The starting design is a 118-residue nanobody that sits against its target, a Halobacterial output domain-containing protein from Natronoarchaeum, mainly through CDR2 and nearby framework. The complexes are models, so every structure and binding outcome here is a prediction rather than a measurement.

Target sequence: MDGTHSSAARATSADESPSAGPRSYDVPDGESPSRTVVTAVADALDVDPLSLPPLYDAIDPDALDAFLDSIEGSDHRLTFSYAGVSVEFDGASRLWISRA

Starting nanobody: QVQLVQSGGGLVQAGGSLRLSCAASVRISSFYSIGWYRQAPGKQRELVADIILEGMLLYADSGKGRFTISRDNAKNTVYLQMNRLKPEDTAVYYCHAAFNASGDDGAWGQGTQVTVSS

Backbone model:
């Protein structure tokens, strides 16, 4: 059950619209941003998280988490490509996923 | 000693585009980060965009949706594509490479003026 982003079951997960707009996801309290990336991308692509390539192939998960913590409160955005999509953080608690 | 040679820049009208280039004397993959800063008159030098650990891209909000950093490892060159330029983007732009997370022993390019007229 992929309930990691649901305050109600997968609030944006049923929207398979090919719109250009990014899908947004919250990082749950107590969860690392890097873990949220995997579940959010799986949801955006409508696939099982275990079928995705390892996040480490795109970015070191520990480095990502540490870097997001280091820029907390700044006016900076962090973005990278993973599994064919663009992942963007504006702070450590919210991310957007869009087609690359 | 590492050298960063910048090219591009100049005068452009608001709404226009420019691409800045920064060629490194060593492989870009040897850097912890390489990217762009800018300094407007009377202001502190500020981050514009940075590539960290080969794939992590950091952008300042001021250029959101308008600026794109990229790299060409074969040419040892990093680029900053600036679209929909505004007068507020007027500044000297500097390429910067860091060898580690602290940035203490980084290298700076010579700077290039970007002037956006209204």
């Amino acid at each position: 059950m992929d309930g990691t982003h649901s305050s109600a079951a997968r609030a944006t997960s049923a929207d398979e619209s090919p719109s250009a707009g990014p899908r947004s996801y919250d990082v749950p309290d107590g969860e690392s941003p890097s873990r949220t990336v995997v579940t959010a991308v799986a949801d955006a692509l409508d696939v099982d998280p275990l079928s995705l390539p390892p996040l480490y192939d795109a970015i070191d998960p520990d480095a990502l988490d540490a870097f997001l913590d280091s820029i907390e409160g700044s006016d900076h955005r962090l973005t990278f490509s993973y599994a064919g999509v663009s992942v963007e953080f504006d702070g450590a608690s919210r991310l957007w996923i869009s087609r690359a | 000693q590492v050298q960063l040679v910048q090219s591009g820049g100049g005068l452009v009208q608001a709404g226009g585009s420019l691409r800045l280039s920064c060629a490194a004397s060593v492989r870009i993959s040897s850097f912890y980060s390489i990217g762009w800063y800018r300094q407007a008159p009377g202001k502190q030098r500020e981050l514009v965009a940075d590539i960290i650990l080969e794939g992590m891209l950091l952008y300042a909000d001021s250029g959101k949706g308008r600026f794109t950093i990229s790299r060409d490892n074969a040419k040892n060159t990093v680029y900053l594509q600036m679209n929909r330029l505004k007068p507020e983007d007027t500044a000297v732009y500097y390429c910067h490479a860091a060898f580690n997370a602290s940035g203490d022993d980084g290298a700076w390019g010579q700077g290039t003026q970007v002037t956006v007229s209204s």

Numbering runs sequentially along each chain, not by an antibody scheme. The nanobody's Leu57 and Tyr59 form backbone hydrogen bonds with Thr79 and Arg77 of a target strand. Its Ile52, Met56 and Leu58 gather around the target's helical Phe67, with Met56 also reaching Ile59, Leu64 and Leu78. From the framework, Asp61 forms a salt bridge with target Arg77 but lies near the like-charged Asp75 and Asp90.

The first candidate makes the CDR2 replacements I52V and L58I, and predicted affinity increases. Both residues still touch target Phe67, and Ile58 keeps Leu78 while letting go of His76. The contacts don't explain the gain, but this becomes the current lead.

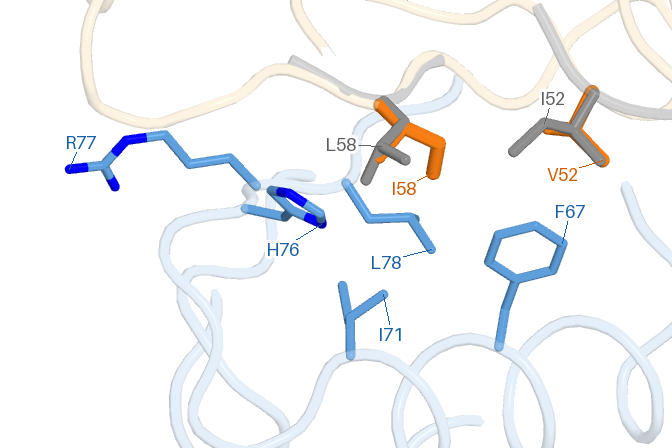
I52V and L58I near target Phe67, His76 and Leu78, with old side chains gray, new ones orange and target residues blue. In every panel, a dashed line is a polar contact in that particular model; only those that persist from model to model count as bonds in the text.

Next come Y32M in CDR1 and G55L in CDR2. Computed binding goes down sharply, and the model finds no reliable placement. Tyr32 rests against target Phe67 in the lead, while Gly55 only grazes Thr79 and Phe80; either change could be responsible.

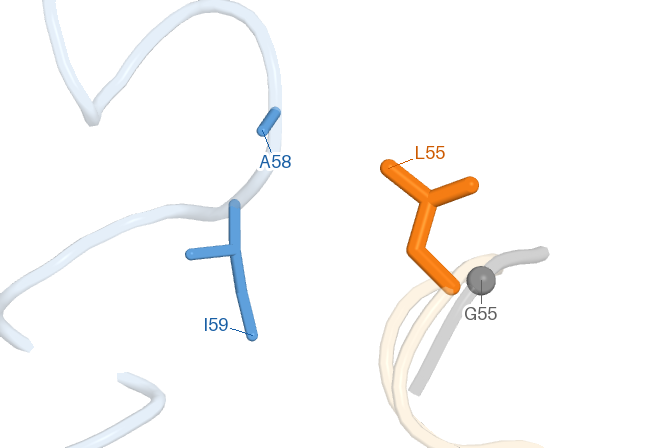
G55L beside target Ala58 and Ile59.

With L53Y alone, predicted affinity decreases steeply and the docking becomes uncertain. The nanobody's Leu53 only brushes target Ala63, so perhaps the larger ring doesn't fit beside the helix or disturbs CDR2.

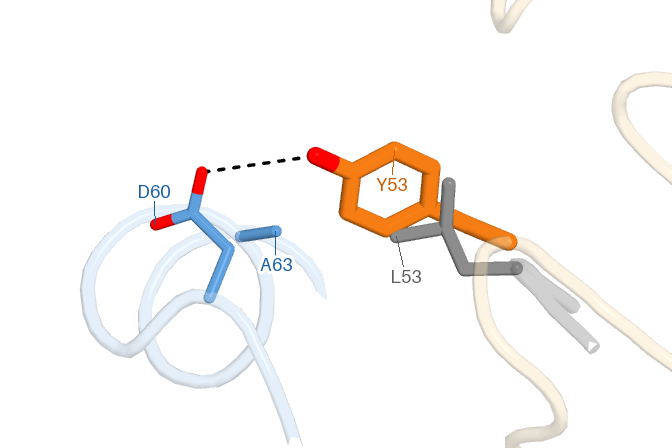
L53Y near target Asp60 and Ala63.

Pairing Y32P with V52A sends computed binding far down, leaving no dependable complex. Both original side chains touch target Phe67, so shrinking them may uncover its ring, and proline could also distort CDR1.

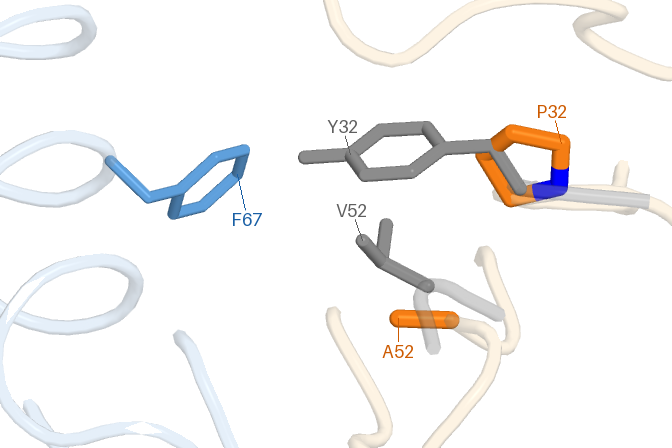
V52A and Y32P around target Phe67.

For V52I, I58L and F99L together, predicted affinity decreases. The first two restore the starting residues, along with the contact to target His76, while CDR3 position 99 has no lasting contact either way. This agrees with the earlier preference for the Val52 and Ile58 pair, though F99L may contribute.

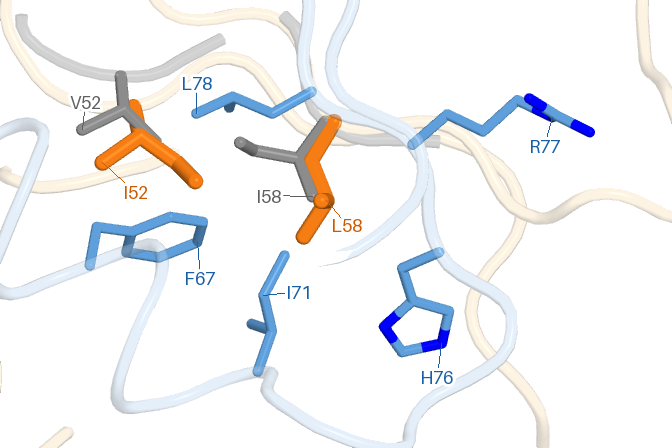
I58L and V52I near target Phe67, His76 and Leu78.

V52F with L57S brings a large decrease in predicted affinity and no trustworthy pose. Phenylalanine may crowd target Phe67, while serine offers Thr79 less nonpolar surface than leucine does.

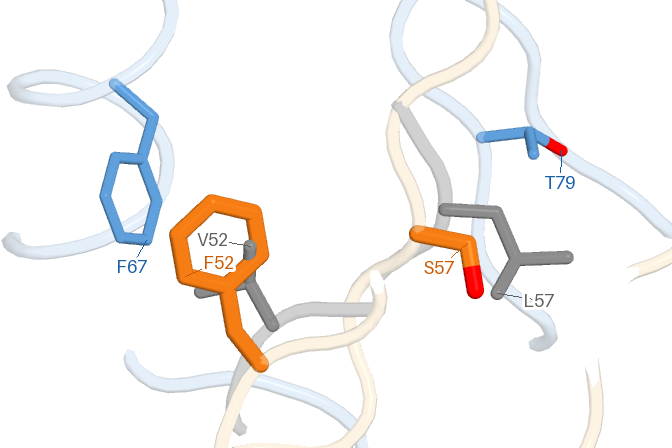
L57S and V52F with target Phe67 and Thr79.

When V52I is combined with A101P in CDR3, computed binding goes down a long way and the placement is unreliable. Ala101 has no stable target contact in the lead. Since earlier designs dock with Ile52, proline reshaping CDR3 is the likelier cause, though it isn't tested alone.

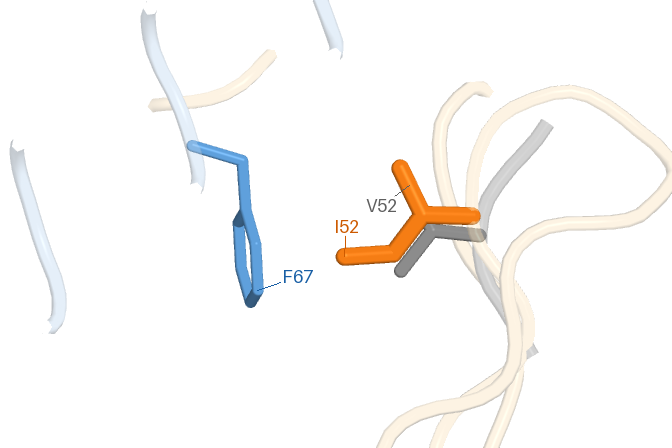
V52I beside target Phe67.

The next candidate carries G55W and I58W, and predicted affinity decreases greatly, with no credible docking. Ile58 normally lies against target Phe67 and Leu78, and two bulky indoles may be more than this surface can accommodate.

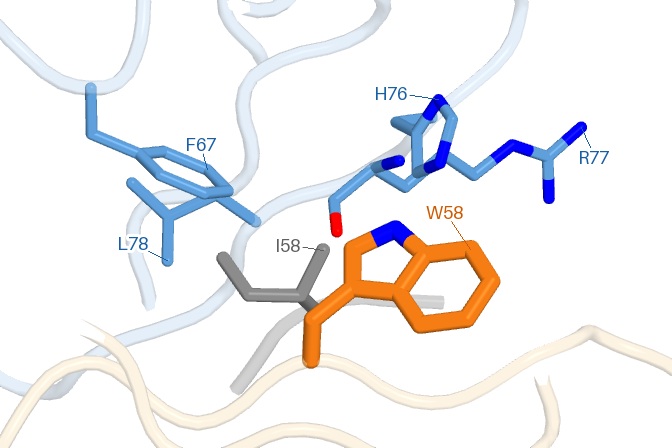
I58W among target Phe67, His76, Arg77 and Leu78.

On its own, G55K makes computed binding go up by a wide margin. Where glycine hardly meets the target, lysine hydrogen-bonds to the backbone of Ala58. Its long, flexible side chain plausibly suits this spot, and its positive charge may complement the neighboring target Asp57. This is now the current lead.

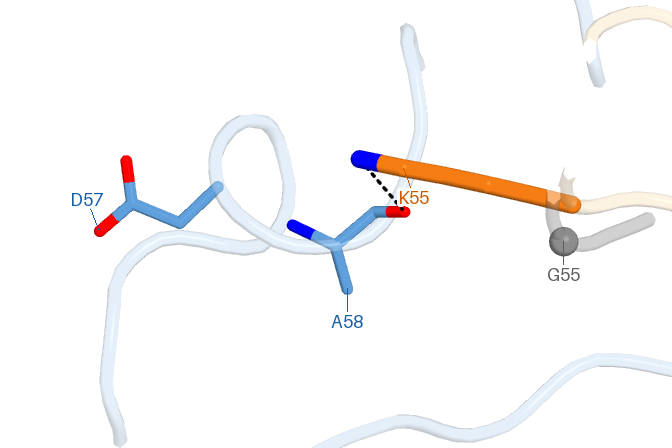
G55K near target Asp57 and Ala58.

With M56L and L57E, computed binding goes down heavily. Leu56 keeps target Ile59, Phe67 and Leu78, trading Leu64 for Phe80, and Glu57 preserves the backbone bond and contact with Thr79. Branched leucine might fit the hydrophobic patch less well than flexible methionine, but the two replacements can't be separated here.

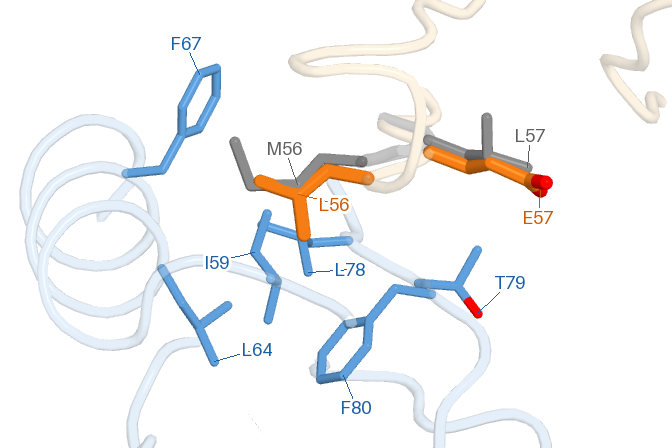
M56L and L57E against target Ile59, Leu64, Phe67, Leu78, Thr79 and Phe80.

Y32G and Y59E follow, and predicted affinity increases. Glu59 keeps the backbone bond to target Arg77 and adds a salt bridge to it, while Gly32 gives up what is by now a faint touch on Phe67. Elsewhere on the nanobody, Ala60 gains a backbone hydrogen bond to Arg77, Lys64 pairs with Glu88 and Ala101 reaches Phe67, although Leu57 and Ile58 lose their packing against Thr79 and His76, respectively. The new polar contacts may outweigh those losses, and both replacements enter the current lead.

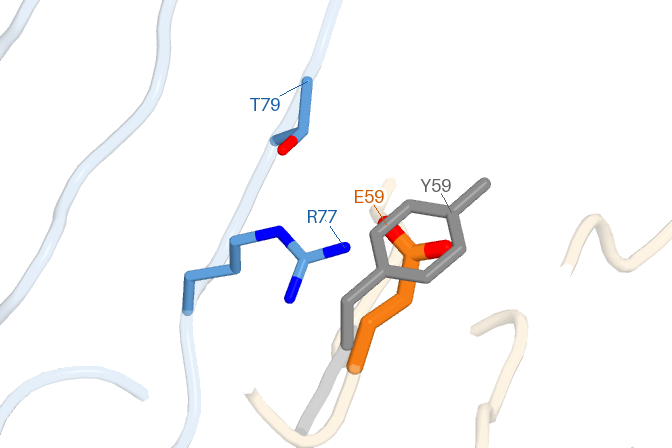
Y59E beside target Arg77 and Thr79.

Adding L57R and S102K decreases predicted affinity substantially. Arg57 leans on target Thr79, but Lys102 in CDR3 loses serine's light touch on Phe67. Target Arg77 also loses its salt bridge with Glu59 and its bond with Ala60, which may matter more than its new contact with Asp61.

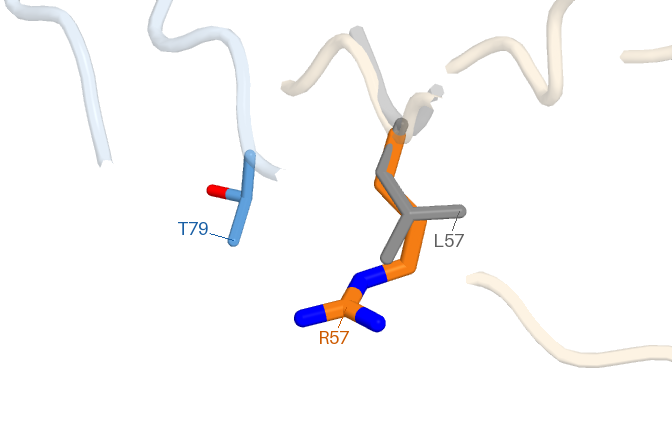
L57R beside target Thr79.

E59W is tried singly, and computed binding goes down. Tryptophan retains the backbone bond to target Arg77 but cannot form the salt bridge, and the Ala60 bond disappears too. Asp61 moves clear of the target's aspartates, apparently too little compensation in this setting.

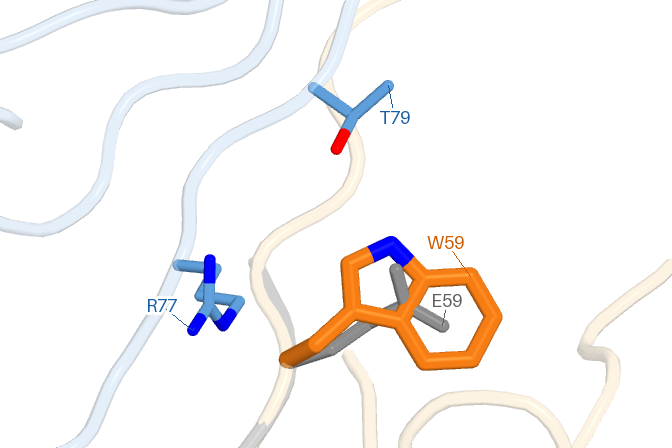
E59W near target Arg77 and Thr79.

After L57V and E59I, predicted affinity decreases markedly. The backbone bonds to the target strand survive and Ile58 regains His76, but Arg77 again loses the salt bridge and the Ala60 bond. That may explain part of the drop, with valine's share unknown.

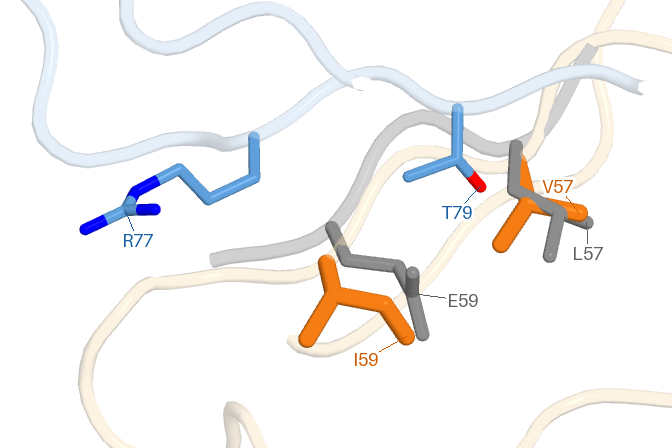
E59I and L57V along target Arg77 and Thr79.

Combining L57N, I58K and A101G takes computed binding far down, without a convincing pose. Lysine puts a charge where isoleucine meets target Phe67 and Leu78, and glycine removes the methyl group that Ala101 offers Phe67. Either could be costly, as could asparagine.

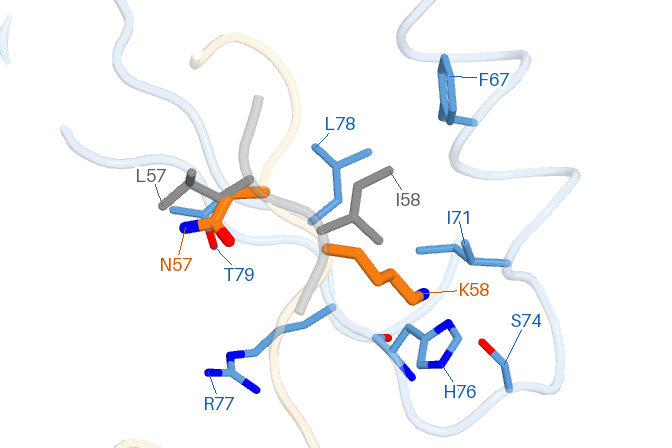
I58K and L57N, laid onto the earlier design's pose, near target Phe67, Leu78 and Thr79.

For V52Y with L57H, predicted affinity decreases drastically and the model can't settle on a complex. As with phenylalanine, a ring at nanobody position 52 may collide with target Phe67, although position 57 again changes alongside it.

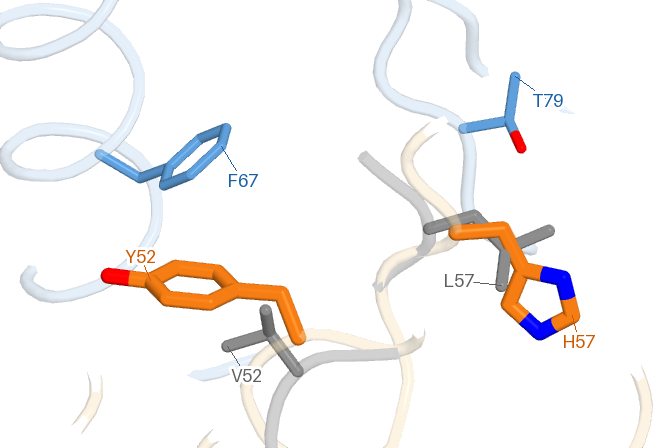
L57H and V52Y with target Phe67 and Thr79.

Computed binding under V52G and S102K goes down severely, and the docking is again doubtful. Glycine strips away the side chain that meets target Phe67, while lysine brings a charge to a position near that ring.

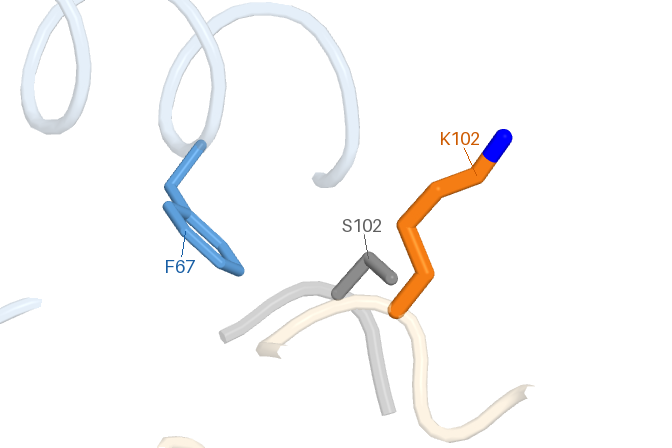
S102K near target Phe67, laid onto the earlier design's pose.

L53G and L57I together produce a large decrease in predicted affinity. Gly53 loses the slight contact with target Ala63, Ile57 keeps the backbone bond to Thr79, and framework Leu47 gains a backbone hydrogen bond to His76. These small shifts don't account for the drop; a looser CDR2 is one possibility.

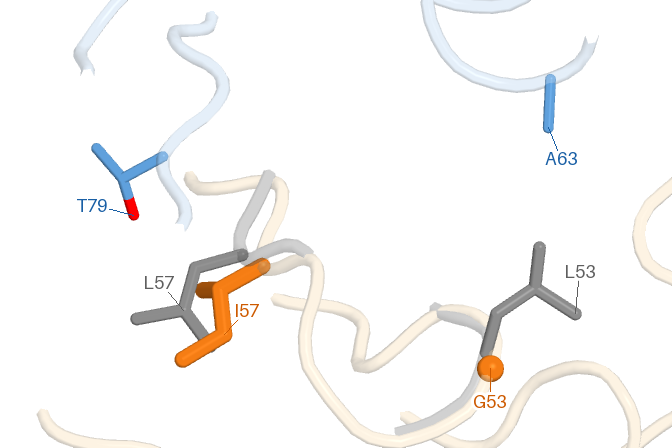
L57I and L53G with target Ala63 and Thr79.

With L57E, I58L and E59W, predicted affinity increases. Glu57 and Trp59 keep the backbone bonds to target Thr79 and Arg77, Leu58 adds His76 to Phe67 and Leu78, and Met56 trades Leu64 for Phe80. The Glu59 salt bridge goes, as do the backbone bonds from Ala60 to Arg77 and from Asp61 to Asp75. Each replacement has appeared in a losing candidate, so the gain probably depends on context, perhaps a better seating on the hydrophobic patch. All three are kept.

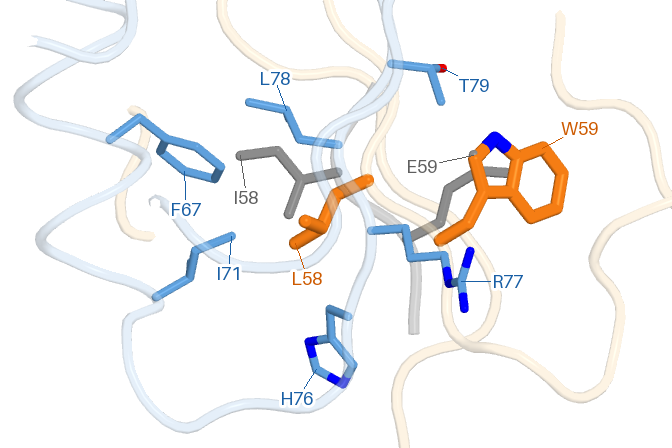
I58L and E59W near target Phe67, His76, Arg77, Leu78 and Thr79.

That candidate is the best overall, with a confidently modeled interface and far higher predicted affinity than the start. It differs from the starting nanobody by Y32G, I52V, G55K, L57E and Y59W.

Final nanobody: QVQLVQSGGGLVQAGGSLRLSCAASVRISSFGSIGWYRQAPGKQRELVADIVLEKMELWADSGKGRFTISRDNAKNTVYLQMNRLKPEDTAVYYCHAAFNASGDDGAWGQGTQVTVSS

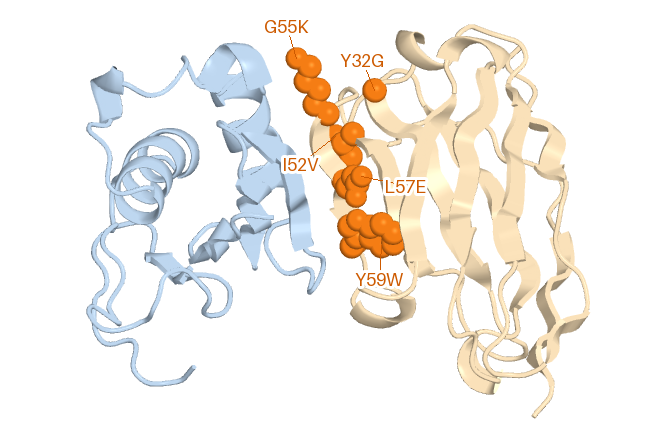
The whole final complex, with the target pale blue, the nanobody pale orange and the side chains that differ from the start as orange spheres.

For this target, the predictions favor a binder that pairs its backbone with Arg77 and Thr79 while covering the hydrophobic patch around Phe67 and Leu78. Nanobody positions 57 and 59 supply the pairing, and their best side chains depend on their neighbors: Glu59 does better than tryptophan alongside Leu57 and Ile58, yet Trp59 works with Glu57 and Leu58. The patch suits moderate nonpolar residues, namely Val52, Met56, leucine or isoleucine at 58, and Ala101.

Around that core, framework Asp61 and Lys64 complement target Arg77 and Glu88. Lysine at 55 gives the clearest single gain in predicted affinity, although its bond to Ala58 is not among the final model's steady contacts.

The predictions favor keeping Leu53 and avoiding aromatic or very small residues at 52, bulk or charge at 58, proline at 101 and lysine at 102. Apart from L53Y, those warnings come from combined replacements, so they are less certain.